Q: What is the target?

A: It is a cyclic diguanosine monophosphate-binding protein from Candidatus Tenderia electrophaga, possibly just one domain, paired here with an 80-residue helical minibinder. All structures and binding effects are computed estimates that experiments would have to confirm.

Q: These are the starting sequences.

Target: MTDEKRRFSRIPFDATVLLSTGGKEWRTAMLDISLNGLLVRAPEDWDPVVGQQLNAEILFSDAGPVISAEVAVAHRQDGRVGLQVANIDVDSVAHLRRLVELNLGDAALLNRELELLNWK

Binder: SEEEYEKLFRKYMLAVYVLATIKAELEERGGYLDEEIKKKVRESQKKARSGDPEAMKEFIKVAIEVAKKYGFDELLKLLQ

The predicted pose of the binder on its target:
Amino acid sequence: MTDEKRRFSRIPFDATVLLSTGGKEWRTAMLDISLNGLLVRAPEDWDPVVGQQLNAEILFSDAGPVISAEVAVAHRQDGRVGLQVANIDVDSVAHLRRLVELNLGDAALLNRELELLNWK
Amino acid sequence: SEEEYEKLFRKYMLAVYVLATIKAELEERGGYLDEEIKKKVRESQKKARSGDPEAMKEFIKVAIEVAKKYGFDELLKLLQ
């Protein structure tokens, strides 16, 4: 019962992110997620540079949907790396939106995040 | 200019998120984006992802048309 509620109530913070660039791959934990980015634990063998671009695939269960996005390193601190979405297709955003809803627990907050993405 | 491109790219990304929101809200109500519209969205985004400014403008136009077609007036305002 508790495990079933966890599956539907919140995104597990240990969800897996596969990062790749230039033929190199890293597997790490997702720590947080938003409409335009994610926070991951820095892989031990990766030295991120702000602005570095990568592909990110987010896996939140064995059979769950894969979110695929091009991301850029936005910040790094204390063994954590902030990644900003640089490009993403509509279907992956639909999955990302669903995960953010589960993490926030309130779909109304997504509308405010959309307004913040309205870049004039 | 670089500044104009950045503004265009940001609006293109907003259009991606608006379309994803429309898709999600239709599905929540037991509906779906029409298959021809889904194909048009995918094909136009494929061209826009190359970074071509004219393709990005076309994708934004598709997002506006979809928001109008399905009556998503609040989301439409974000694109205009």

Where is the site?

A: It spans target helices bearing Val90, Val93, Ala94, Arg97, Arg98 and Leu114, strand residues including Glu70 and Asn87, and loop residues such as Leu35, Ile88 and Trp119.

Q: Each round edits the best design so far. Binder Arg10, in helix 1, rests against target Trp119. Is R10M an improvement?

A: No, a large predicted regression. Methionine still meets Trp119, so the missing positive charge may matter. Binder Arg49 also loses contact with target Ile88.

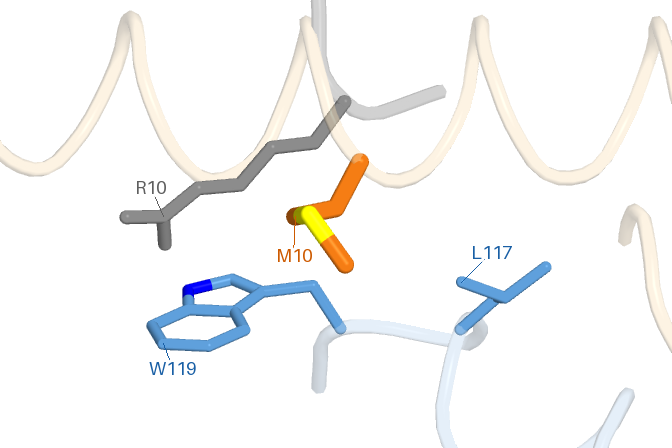
R10M near target Leu117 and Trp119, with the old side chain gray, the new one orange and target residues blue. These views use one predicted model apiece and draw its polar contacts as dashes; only those that persist from model to model count as bonds in the text.

Q: What does R10D do at that same Trp119 contact?

A: Predicted binding weakens. The short, negative aspartate makes no steady target contact, though why it costs less than methionine is unclear.

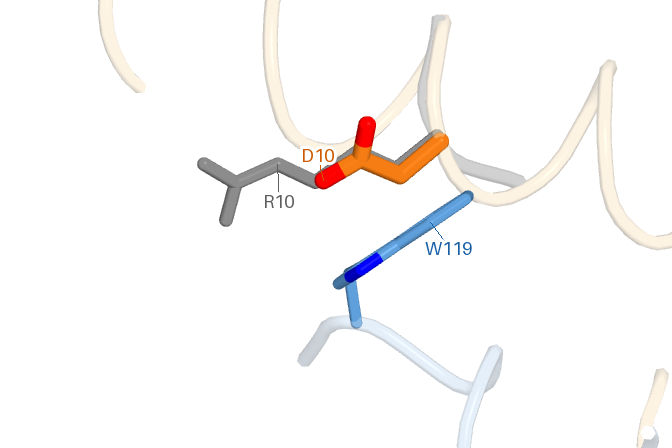
R10D near target Trp119.

Q: Binder Arg49, in helix 2, forms a salt bridge with target Glu70 and touches Asn87 and Ile88. After R49H, is binding more or less avid?

A: Much less, the model suggests. Histidine keeps only Asn87, probably lacking the reach and charge for Glu70. A new bridge from binder Glu27 to target Arg98 does not compensate.

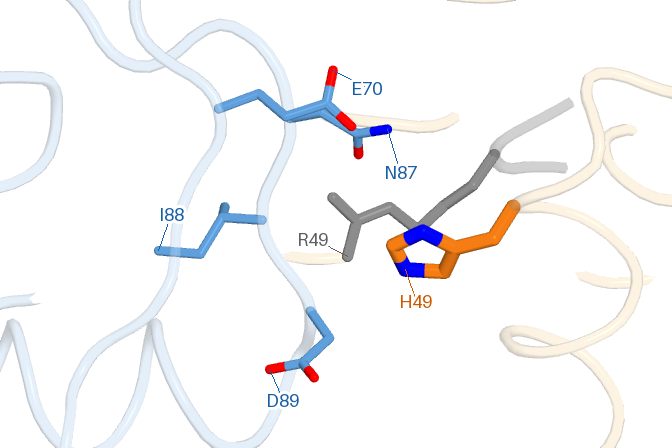
R49H with target Glu70, Asn87, Ile88 and Asp89.

Q: Binder Ala20, in helix 1, sits against target Val93 and Ala94. How would affinity compare with A20E?

A: It is predicted to be far lower, with no reliable placement of the binder. A larger, charged side chain probably cannot fit this snug, nonpolar spot.

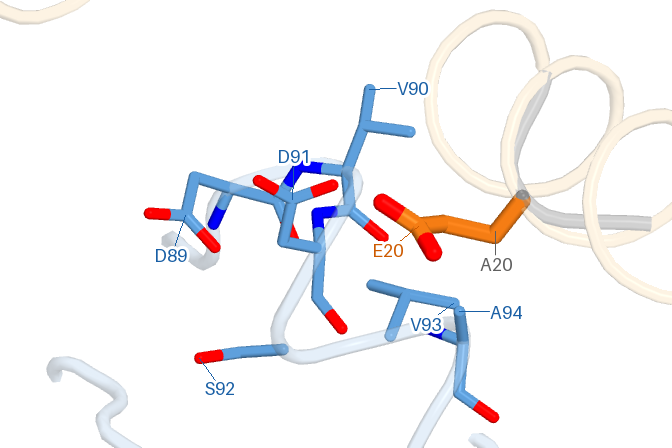
A20E overlaid on the earlier pose, near target Val90, Val93 and Ala94.

Q: A20Y+L78T changes that alanine and helix 4's Leu78, which touches target Glu115. Is it predicted to bind better?

A: No, far worse, and the binding arrangement becomes uncertain. Tyrosine may crowd the target helix, though the two edits cannot be separated.

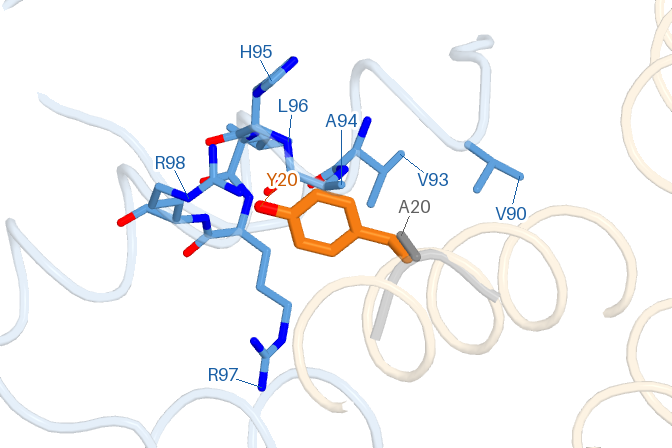
A20Y overlaid on the earlier pose, near target Val93, Ala94 and Arg97.

Q: Binder Leu75, in helix 4, only grazes target Leu114. Is L75A an improvement?

A: No, a large computed regression, with no dependable pose. So light a contact hardly explains that; the leucine may support the binder's own fold.

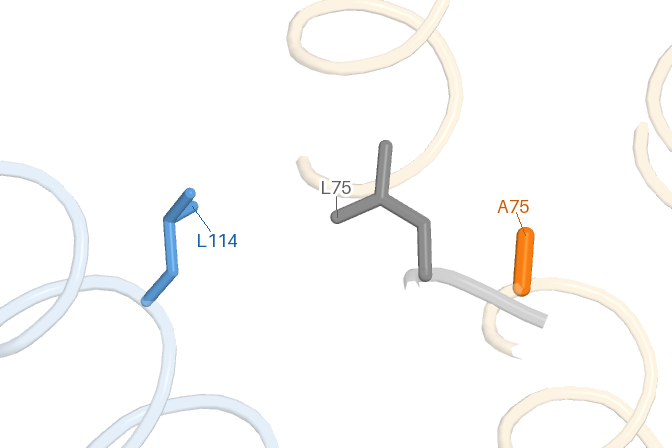
L75A near target Leu114.

Q: Binder Tyr17, in helix 1, hydrogen-bonds to the backbone of target Leu35 and nestles among Leu35, Ile88, Val93, Leu114 and Leu117. What follows from Y17I?

A: Predicted binding becomes much weaker, and the model cannot settle on a complex. Branched isoleucine probably fills this pocket less well than a flat ring.

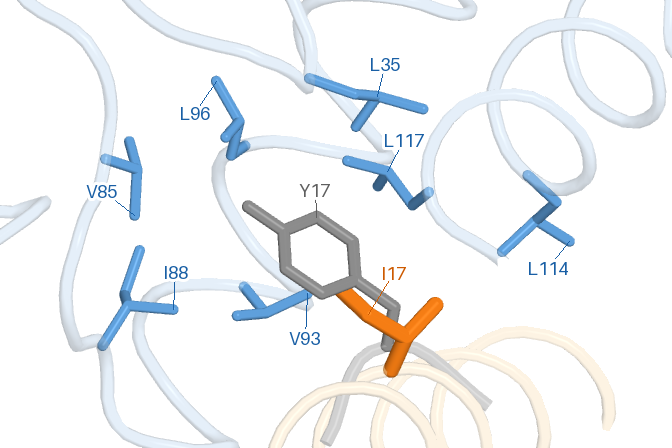
Y17I among target Leu35, Ile88, Val93, Leu114 and Leu117.

Q: F9Y+Y17R replaces that tyrosine and binder Phe9, which brushes target Ala86 and Asn87. More or less avid?

A: Far less, by prediction, again without a trustworthy pose. Burying arginine's charge in a greasy pocket is a plausible cause, though F9Y may contribute.

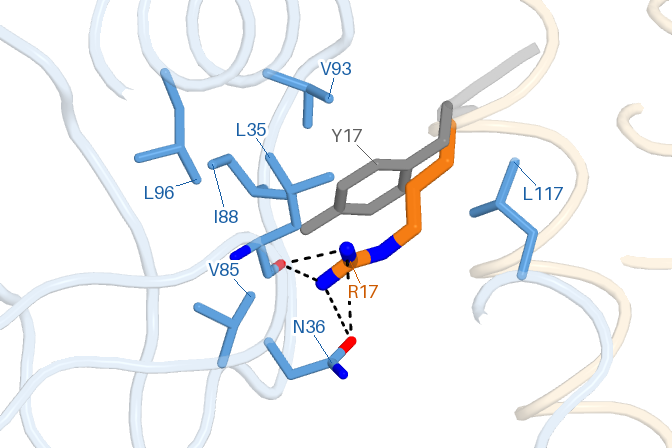
Y17R among target Leu35, Ile88, Val93 and Leu117.

Q: Binder Gln45, in helix 2, hydrogen-bonds to the target backbone at Ile88 and Val90 and lies against Asp89. How would Q45Y compare?

A: Expected affinity is far lower, and the docking is uncertain. Glutamine's amide can both donate and accept hydrogen bonds in a geometry that tyrosine probably cannot copy.

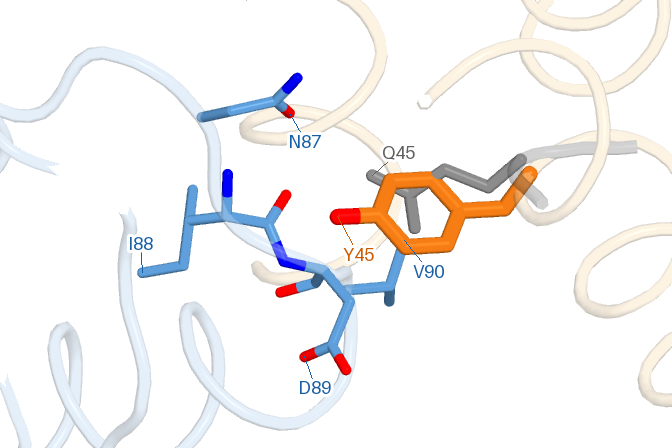
Q45Y overlaid on the earlier pose, beside target Ile88, Asp89 and Val90.

Q: A20E+Q45W alters both that backbone contact and the alanine facing target Val93 and Ala94. Is it predicted better?

A: No, far worse, with no convincing complex. A20E already does this alone, so tryptophan's share is unknown.

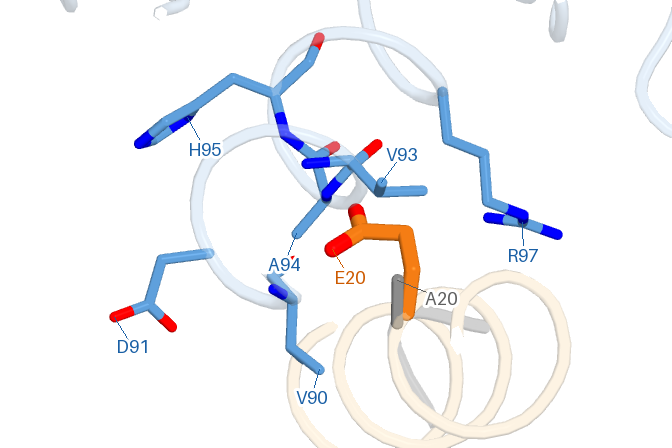
A20E overlaid on the earlier pose, near target Val93, Ala94 and Arg97.

Q: Does L78R improve on the binder leucine touching target Glu115?

A: No, predicted binding is about the same, so the starting design stays. Arginine contacts target Leu114 and Glu115 and hydrogen-bonds to the Leu114 backbone, perhaps too exposed to gain much.

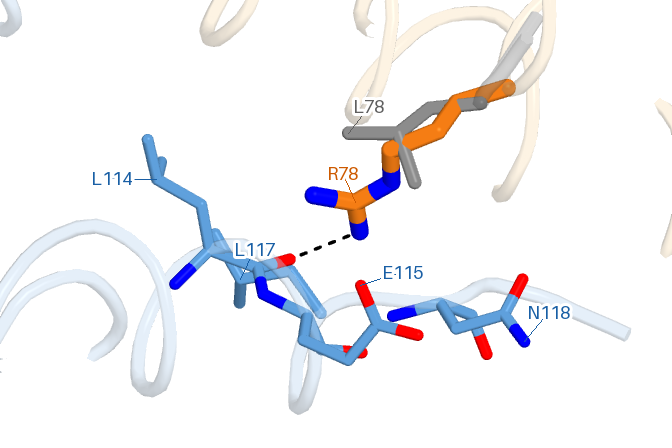
L78R with target Leu114, Glu115, Leu117 and Asn118.

Q: R10K+V16T changes the arginine on target Trp119 and helix 1's Val16, which contacts target Ile88 and Val90. What is the consequence?

A: Predicted binding strengthens, and both edits carry forward. Lysine only skims Trp119, while threonine keeps valine's contacts and adds target Asp89. A similar shape with a hydroxyl may suit this partly polar loop, but neither edit is isolated here.

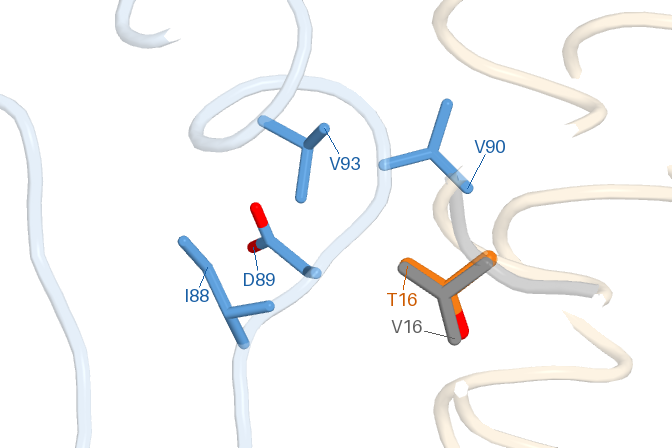
V16T with target Ile88, Asp89, Val90 and Val93.

Q: Binder Lys11 has no steady target contact, and Leu78 now rests on target Leu114. After K11F+L78D, is binding more or less avid?

A: Neither, by prediction, so the pair is dropped. Phenylalanine finds no lasting partner, and aspartate just reaches target Asn118. Both positions seem peripheral.

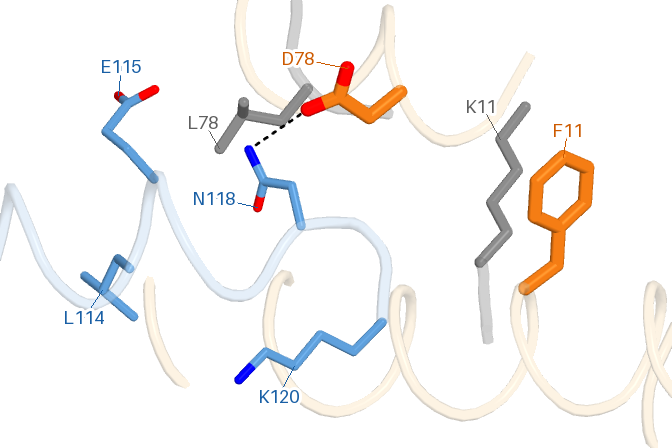
L78D and K11F near target Leu114, Glu115, Asn118 and Lys120.

Q: Binder Lys10 skims target Trp119, and helix 1's Ala24 grazes target Arg97. How would K10I+A24L compare?

A: Predicted affinity is far lower. Isoleucine loses steady contact, while leucine presses on target Ala94 and Arg97. Binder Arg49 gains a bridge to target Asp89, but binder Tyr17 loses target Ile88. The lost charge, leucine's bulk or both could be responsible.

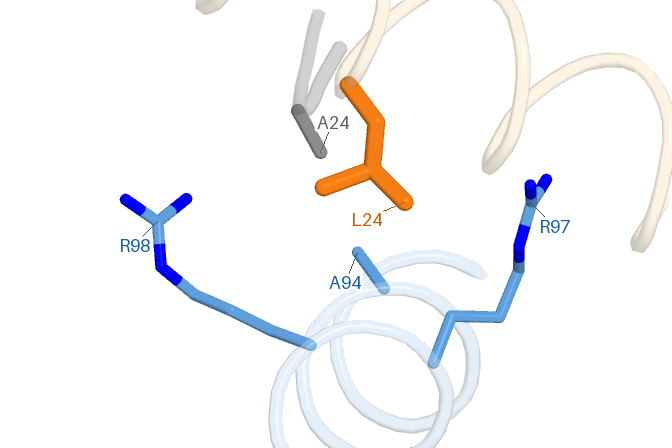
A24L with target Ala94, Arg97 and Arg98.

Q: Is A24V, replacing just that alanine beside target Arg97, predicted better?

A: Yes, and it joins the best design so far. Valine contacts target Ala94 and Arg98, probably filling a shallow gap, and binder Glu25 gains a hydrogen bond to target Asn111.

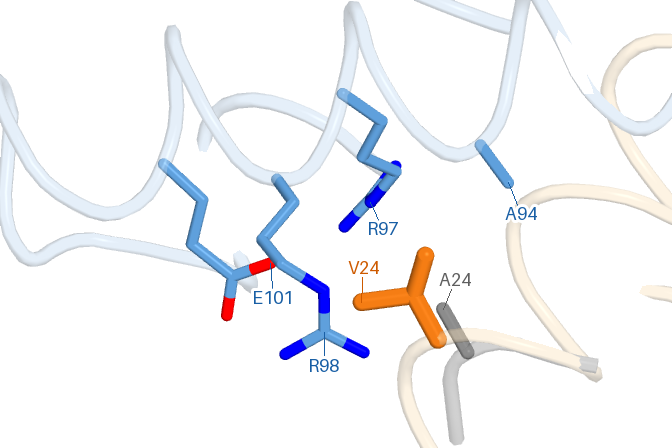
A24V with target Ala94, Arg97, Arg98 and Glu101.

Q: Binder Glu28, in helix 1, lies near the like-charged target Glu101. Is E28D an improvement?

A: No, computed binding is about level, and Glu28 stays. Aspartate bridges to target Arg98 but remains near Glu101, so the repulsion probably persists.

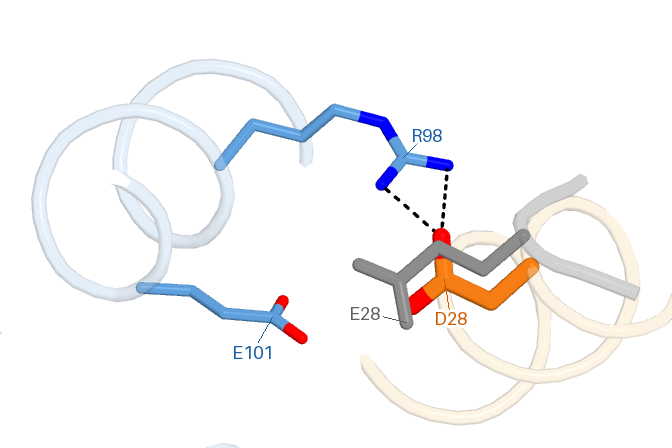
E28D with target Arg98 and Glu101.

Q: Y17H+K23H changes the tyrosine in the target's Leu35 pocket and binder Lys23, which bridges to target Asp91. What happens?

A: Predicted binding is essentially unchanged, and neither edit is kept. Binder His17 retains target Leu35, Val93, Leu114 and Leu117, losing Ile88 and the backbone hydrogen bond. Binder His23 trades its bridge for a hydrogen bond to target Arg98. At position 17, the ring may matter more than the hydroxyl.

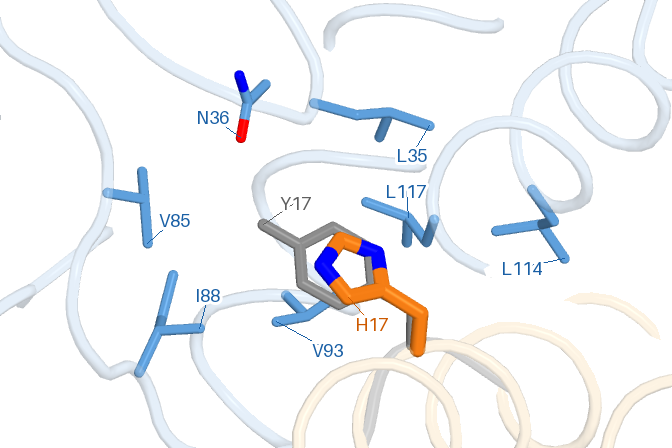
Y17H among target Leu35, Ile88, Val93, Leu114 and Leu117.

Q: Binder Lys10 now brushes target Lys120. After K10R, is binding more or less avid?

A: More avid, the model suggests, so arginine is restored. It lightly touches target Leu117, Asn118 and Trp119, while binder Thr21 and Glu25 lose their packing and salt bridge, respectively, with target Arg97. These contacts do not clearly explain the gain.

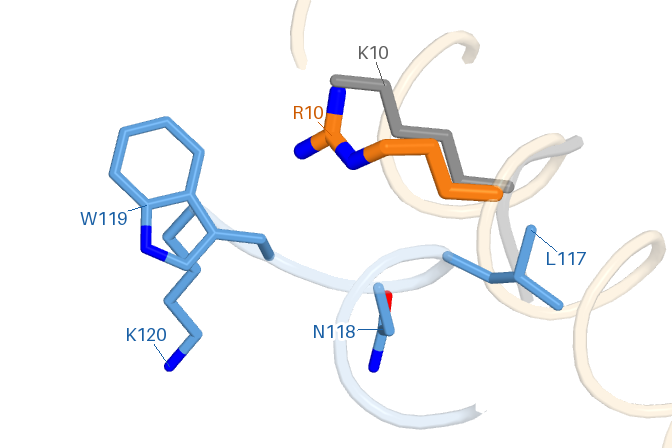
K10R near target Leu117, Asn118, Trp119 and Lys120.

Q: R10E+L75E replaces that lightly touching arginine and the leucine grazing target Leu114. How would affinity compare?

A: It is predicted to be far lower. Binder Glu10 skims target Trp119 and Lys120, and binder Glu75 has no steady contact. Binder Glu25 regains its bridge to target Arg97, but binder Leu14 loses target Leu114 and Leu117, and binder Ala20 loses target Val90. Both edited positions are sensitive alone, so either could be responsible.

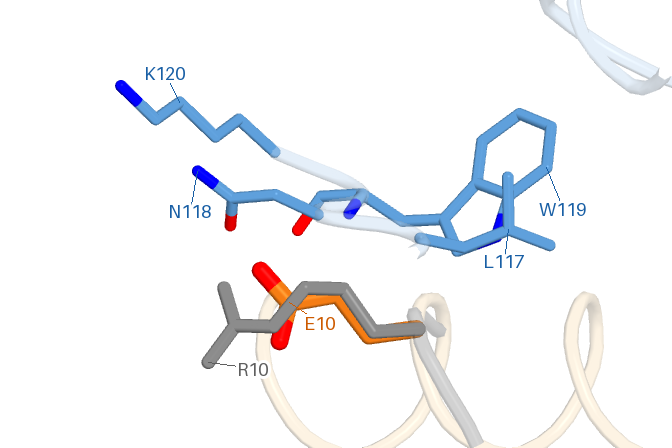
R10E near target Leu117, Asn118, Trp119 and Lys120.

Q: Which design is best overall?

A: The one carrying V16T+A24V, with Arg10 as at the start. It is predicted to bind far better than the starting design, with a confidently modelled interface.

Final binder: SEEEYEKLFRKYMLATYVLATIKVELEERGGYLDEEIKKKVRESQKKARSGDPEAMKEFIKVAIEVAKKYGFDELLKLLQ

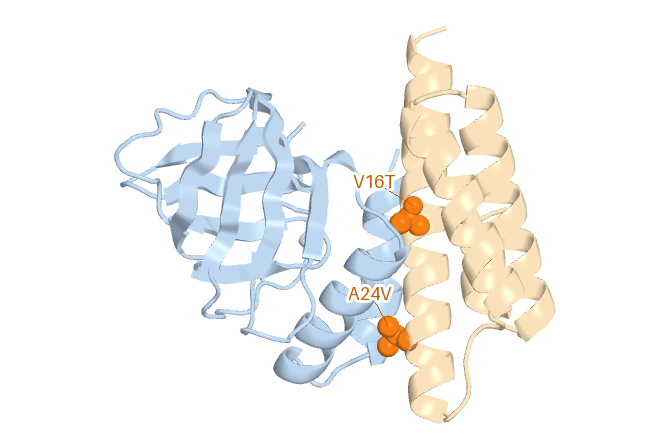
The final complex, with the target pale blue, the binder pale orange and side chains that differ from the start as orange spheres.

Q: What does this target want from a binder?

A: The predictions favor an aromatic ring at binder position 17 for the pocket around target Leu35, and a small alanine at 20 against target Val93 and Ala94. From helix 2, they favor Gln45 for the target's loop backbone and Arg49 for target Glu70. The best design adds Thr16 beside target Asp89 and a compact Val24 against target Ala94 and Arg98. Arg10 and Leu75 are worth keeping despite their light contacts, while positions 11, 28 and 78 tolerate some change.

The predictions argue against bulk or charge at binder position 20, isoleucine or arginine at 17, large aromatics at 45, shortening Arg49 or Leu75, and losing the positive charge at 10.